# Mutations at the interface of a FliS minibinder

The starting design is a 70-residue minibinder whose three helices and N-terminal loop lie against FliS, a flagellar secretion chaperone from Gammaproteobacteria. Nothing here is measured: all structures and effects on binding are computed.

Target sequence: MSYGVKAYKAVGVKDDLAVADPHRVIQLLMQGALENIAKAKGAIERKDFAVKSATISKAMAIVSALQNSLDMEAGGEISDNLWSLYDFMINHLILASRESSLDKLNDILGILLTIKSAWDQIPVADREKGYQLQAQKQQQLAVGT

Starting design: MPKKLDADNPEDRKKIKEMAEKEAEAIKKLMELRKNDPEAEEEFKKLQGAMLGKDPESQKKLIKVLKENL

The binder's N-terminal loop runs along target D80, W83 and S84, and helix 1 crosses target L85, F88 and I122. At the end of helix 2, binder M51 and L52 meet target W119, while the backbones of binder A50 and K54 pair with those of target D71 and S69. Helix 3 covers target V25, L29 and I62.

## 1. Position 50

Versus the starting design, A to S at position 50 is predicted to bind about equally well. Serine keeps the backbone hydrogen bond to target D71, and its hydroxyl adds bonds to that backbone and to target S79. These may only repay the cost of taking the hydroxyl out of water. The mutation is not kept.

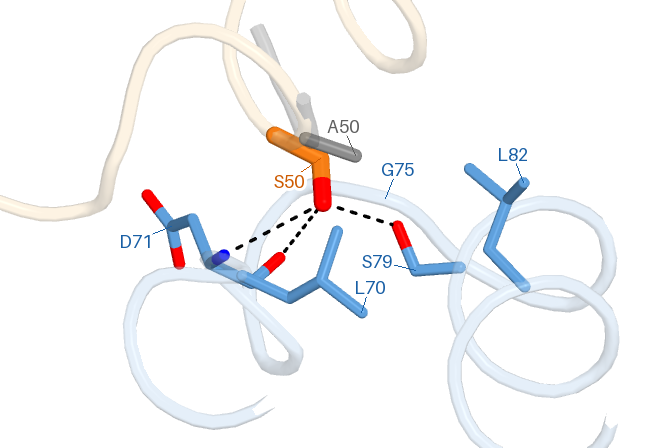
A to S at position 50 beside target D71 and S79, with the old side chain gray, the new one orange and target residues blue. In every panel, a dashed line is a polar contact in that particular model; the text counts only contacts that most of the models share.

## 2. Positions 24 and 50

With A to P at position 24 and A to E at position 50, predicted affinity falls. The alanines rest against target T114 and S79, respectively, but the variant cannot be placed reliably. Proline may disrupt helix 1, and glutamate may crowd the site by target D71; the effects cannot be separated.

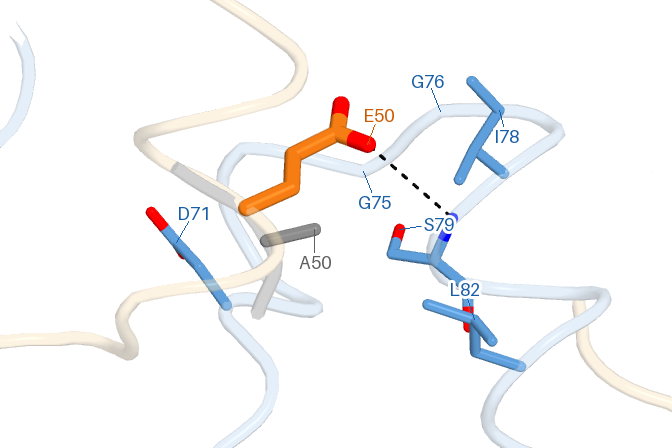
A to E at position 50, near target D71, I78 and S79.

## 3. Position 23

On this prediction, E to V at position 23 would make little difference to binding. Glutamate hydrogen-bonds to target N81, whereas valine touches target L82. The nonpolar contact plausibly offsets the lost polar one, and the starting design stays.

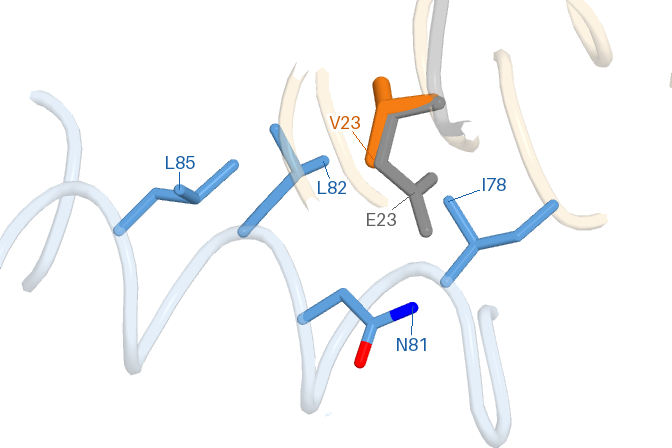
E to V at position 23, near target N81, L82 and L85.

## 4. Position 65

Changing V to A at position 65 is expected to leave binding much the same. Valine sits against target I62 and A65, while alanine only grazes target L29 and A65. This helix 3 contact appears to contribute little, and the mutation is not carried forward.

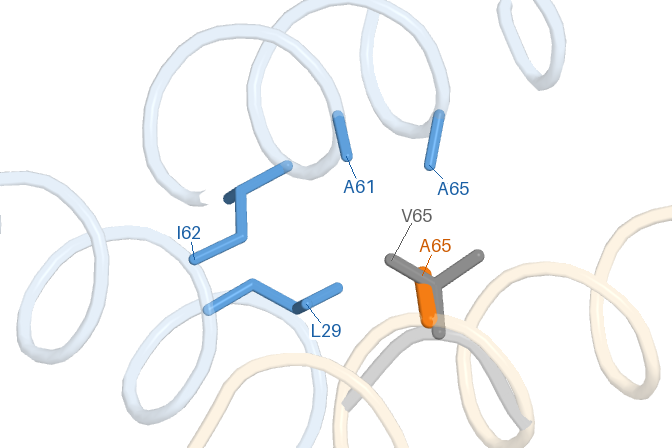
V to A at position 65, near target L29, I62 and A65.

## 5. Position 31

For M to A at position 31, computed affinity holds steady. Methionine lies across target Q121, I122 and P123, of which alanine just reaches the last. Ordering a flexible methionine may cost about as much as its packing returns. The starting design remains the best design so far.

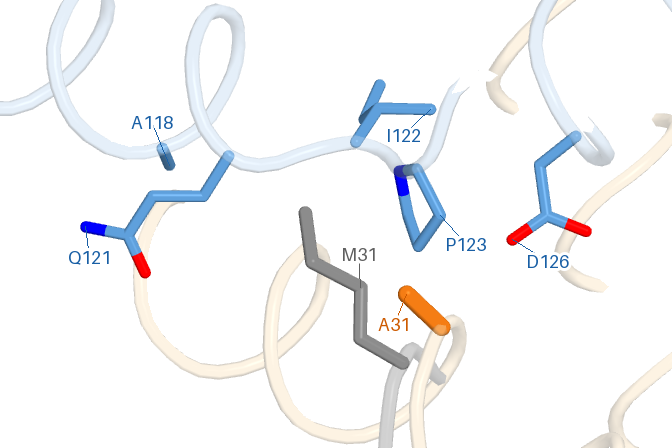
M to A at position 31, near target Q121, I122 and P123.

## 6. Position 30

With L to Y at position 30, the design is predicted to be a far stronger binder. Leucine has no lasting contact with FliS, but tyrosine rests against target D126 and hydrogen-bonds to it. Its longer reach and hydroxyl donor likely suit this carboxylate. Binder I27 also gains contact with target W119. The mutation is kept.

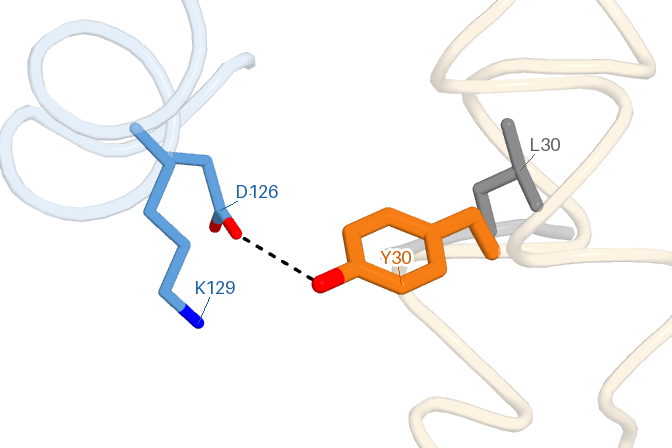
L to Y at position 30, near target D126 and K129.

## 7. Positions 34 and 50

Versus the best design so far, R to G at position 34 with A to S at position 50 is predicted to bind better. Glycine gives up a salt bridge to target D126, while serine adds a hydrogen bond to target S79. Serine alone is neutral in step 1, which hints that glycine helps, perhaps by relaxing the loop now that binder Y30 engages the same aspartate. The background differs, however, so neither mutation can take sole credit. Both are kept.

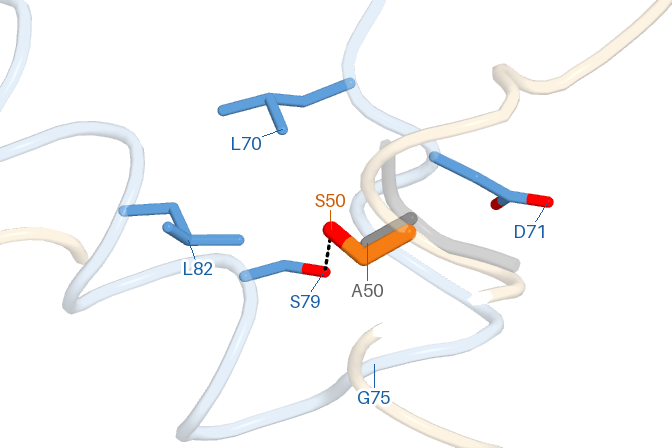
A to S at position 50, near target D71, G75 and S79.

## 8. Position 50

For S to M at position 50, predicted affinity falls sharply. Serine fits between target D71 and S79 and bonds to both, whereas the variant has no dependable placement. Methionine lacks the hydroxyl and is probably too large where the two backbones meet. Serine stays.

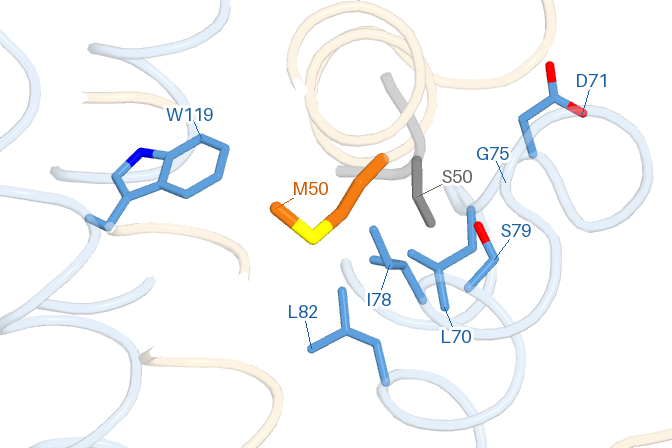
S to M at position 50, near target D71, S79 and L82.

## 9. Positions 8 and 44

On this prediction, D to T at position 8 with F to R at position 44 would make binding much weaker. Threonine firms up a marginal contact with target L95. Arginine replaces the ring's packing against target I122 and D126 with a salt bridge to the aspartate. Meanwhile binder Y30 loses its hydrogen bond there, and binder I27 leaves target W119 and I122. The new charge may compete with tyrosine and disturb a nonpolar cluster, though neither mutation is tested alone.

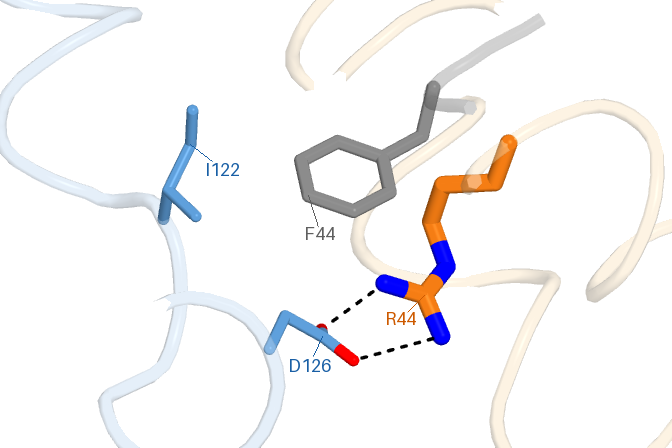
F to R at position 44, near target I122 and D126.

## 10. Positions 3 and 51

Introducing K to Y at position 3 and M to N at position 51 is expected to weaken binding greatly. Position 3 keeps its backbone bond to target S84. Methionine touches target I26, L82 and W119, but asparagine retains only the tryptophan. A short polar group in this hydrophobic pocket is the likelier cause, although the binder's N-terminal loop also loses contacts.

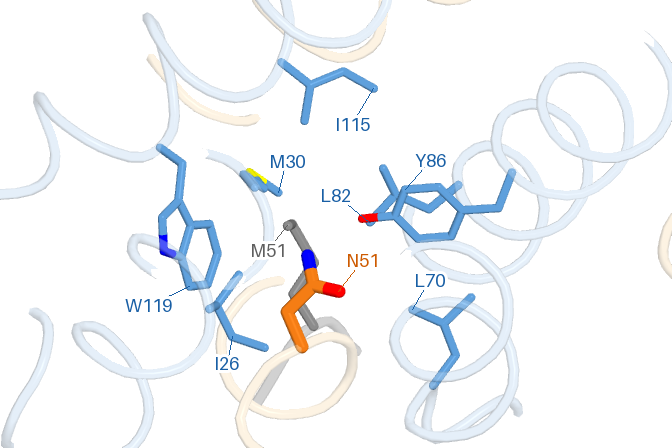
M to N at position 51, near target I26, L82 and W119.

## 11. Positions 16 and 51

For I to T at position 16 with M to R at position 51, computed affinity declines. Threonine preserves the contacts with target L85, F88 and I111. Arginine leaves methionine's pocket to hydrogen-bond with the backbone of target N68 and L70. The binder shifts, and its Y30 loses the bond to target D126. This suggests that the pocket resists a charge, though threonine may contribute.

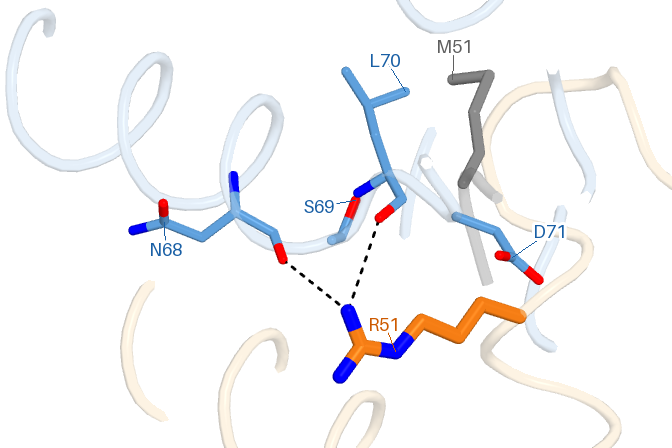
M to R at position 51, near target N68, L70 and D71, with the old binder laid onto the new pose.

## 12. Position 16

With I to A at position 16, the binder is predicted to be comparable to the best design so far. Alanine keeps target F88 but loses target L85 and I111. New contacts, including a salt bridge from binder K4 to target D87, may compensate. This tolerance points toward position 51 as the problem in step 11. Isoleucine stays.

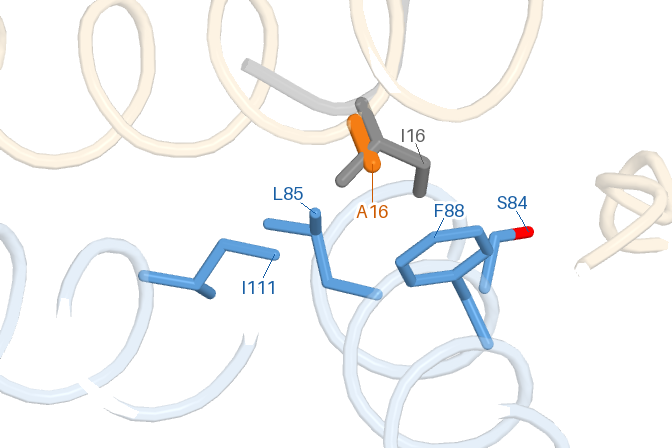
I to A at position 16, near target L85, F88 and I111.

## 13. Positions 27 and 51

Versus the best design so far, I to T at position 27 with M to R at position 51 is predicted to bind far worse. Threonine keeps target I122 but loses target A118 and W119. Arginine here remains against target L82 and W119, probably burying its charge, and binder Y30 parts from target D126. Either mutation could weaken the hydrophobic packing around the tryptophan.

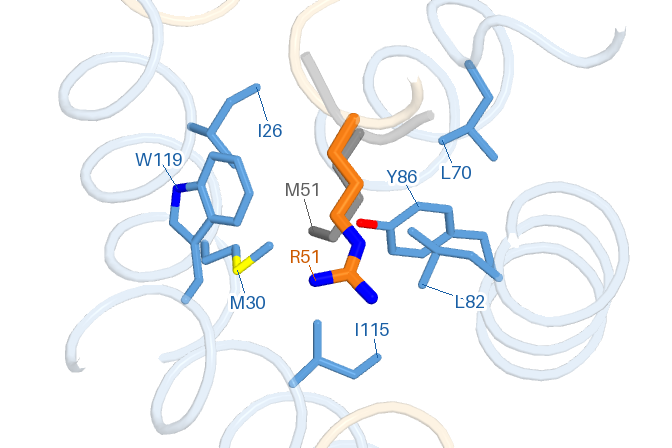
M to R at position 51, near target I26, L82 and W119.

## 14. Position 51

For M to V at position 51, predicted affinity falls steeply. No reliable arrangement of the complex emerges, so the new contacts are unknown. Nonpolar character alone appears insufficient: short, branched valine probably cannot follow methionine in among target I26, L82 and W119.

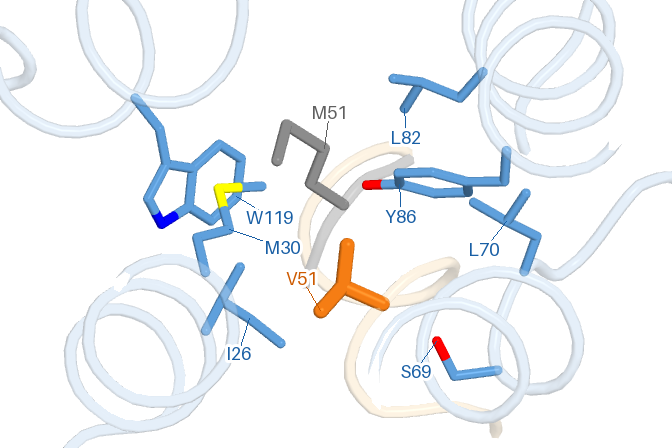
M to V at position 51, near target I26, L82 and W119.

## 15. Position 54

On this prediction, K to Y at position 54 would make binding much weaker. Lysine lies against target D71, where its positive charge may be welcome. A rigid ring might fit this loop poorly, but the variant's placement is too uncertain for contacts to explain the loss.

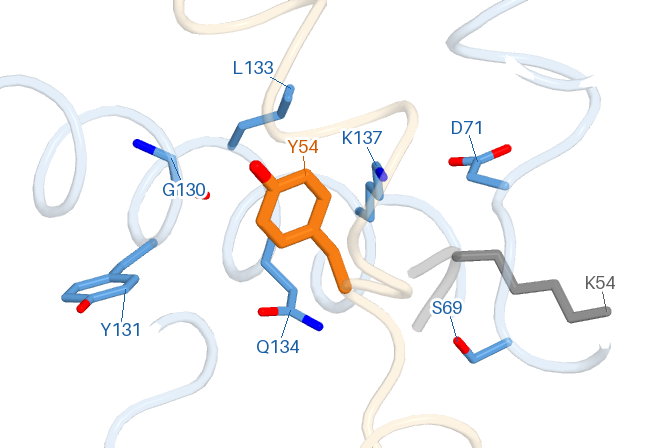
K to Y at position 54, near target S69, D71 and Q134, with the variant laid onto the earlier design's pose.

## 16. Position 45

Changing K to Y at position 45 is expected to tighten binding. Lysine makes no persistent contact, whereas tyrosine hydrogen-bonds to target D126 and lies against target K129 and L133. The gain plausibly comes from this added packing and another donor for the aspartate; removing a positive charge near the target's lysine may also help. The mutation is kept.

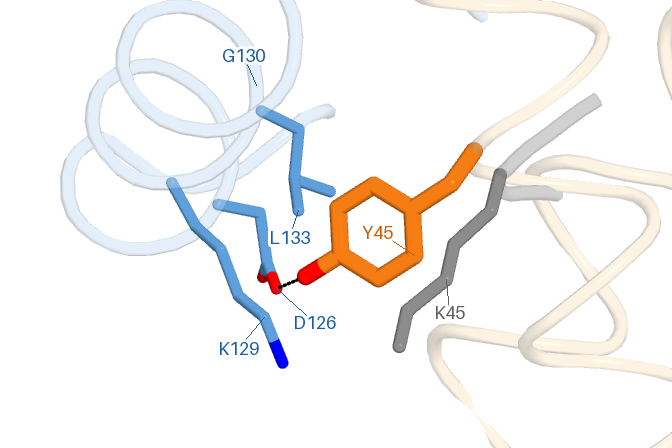
K to Y at position 45, near target D126, K129 and L133.

## 17. Positions 51 and 54

For M to W at position 51 with K to W at position 54, computed affinity declines greatly. Binder W51 still touches target L82 and W119 but exchanges target I115 for I78. Binder W54 abandons lysine's contacts with target N68, S69 and D71 for target P22, G130, Y131 and Q134. Binder Y30 also loses target D126. The large rings may unseat the binder, but their separate shares are unknown.

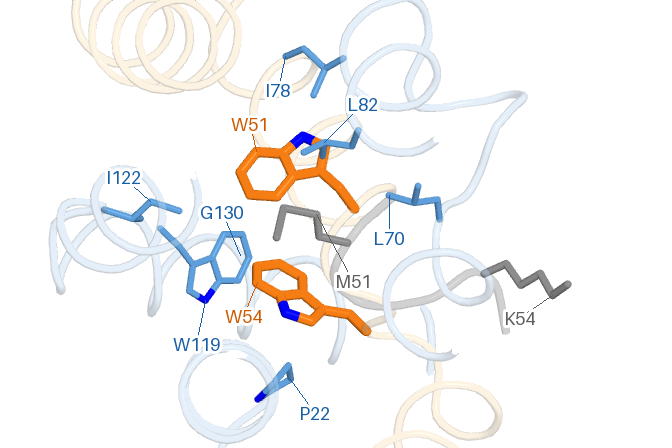
M to W at position 51 and K to W at position 54, near target P22, L82 and W119, with the old binder laid onto the new pose.

## 18. Position 62

With L to M at position 62, predicted binding is about level with the best design so far. Methionine keeps target L29 and S69 but loses target A65 and L66. Gains elsewhere, such as binder M51 against target I26, may balance this. Leucine stays.

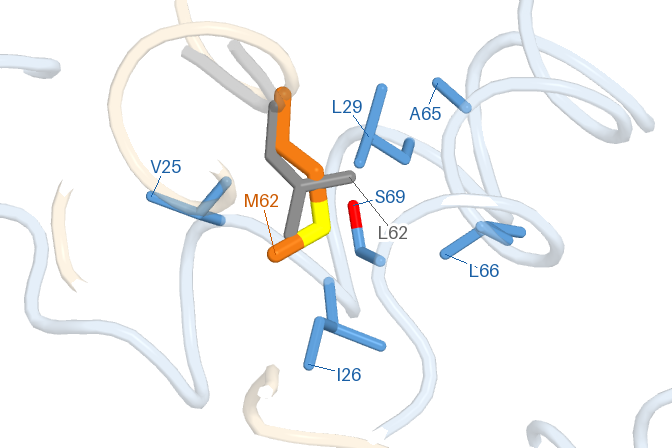
L to M at position 62, near target L29, A65, L66 and S69.

## What FliS wants from a binder

The best design overall comes from step 16 and is predicted to bind far better than the start. It carries L to Y at position 30, R to G at position 34, K to Y at position 45 and A to S at position 50.

Final design: MPKKLDADNPEDRKKIKEMAEKEAEAIKKYMELGKNDPEAEEEFYKLQGSMLGKDPESQKKLIKVLKENL

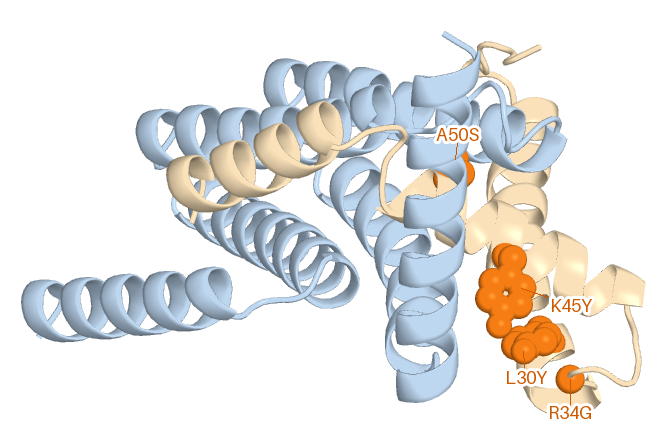
The final complex, with the target pale blue, the binder pale orange and side chains that differ from the start as orange spheres.

The predictions favor a long, flexible, nonpolar side chain at binder position 51, in the pocket formed by target L82, I115 and W119. Every variant lacking this methionine fares worse, though only valine is tested alone. Nearby, they favor a small residue, alanine or serine, at position 50, and lysine over an aromatic ring at position 54.

The clearest predicted gains come from tyrosines at binder positions 30 and 45, which turn unused sites into hydrogen bonds to target D126. Paired mutations more tentatively support hydrophobic residues at positions 27 and 44 and glycine at position 34. Positions 16, 23, 31, 62 and 65 tolerate the single mutations tried, without benefit. The predictions argue against bulk where the backbones pair, polar or charged groups at hydrophobic sites and, less certainly, proline within helix 1.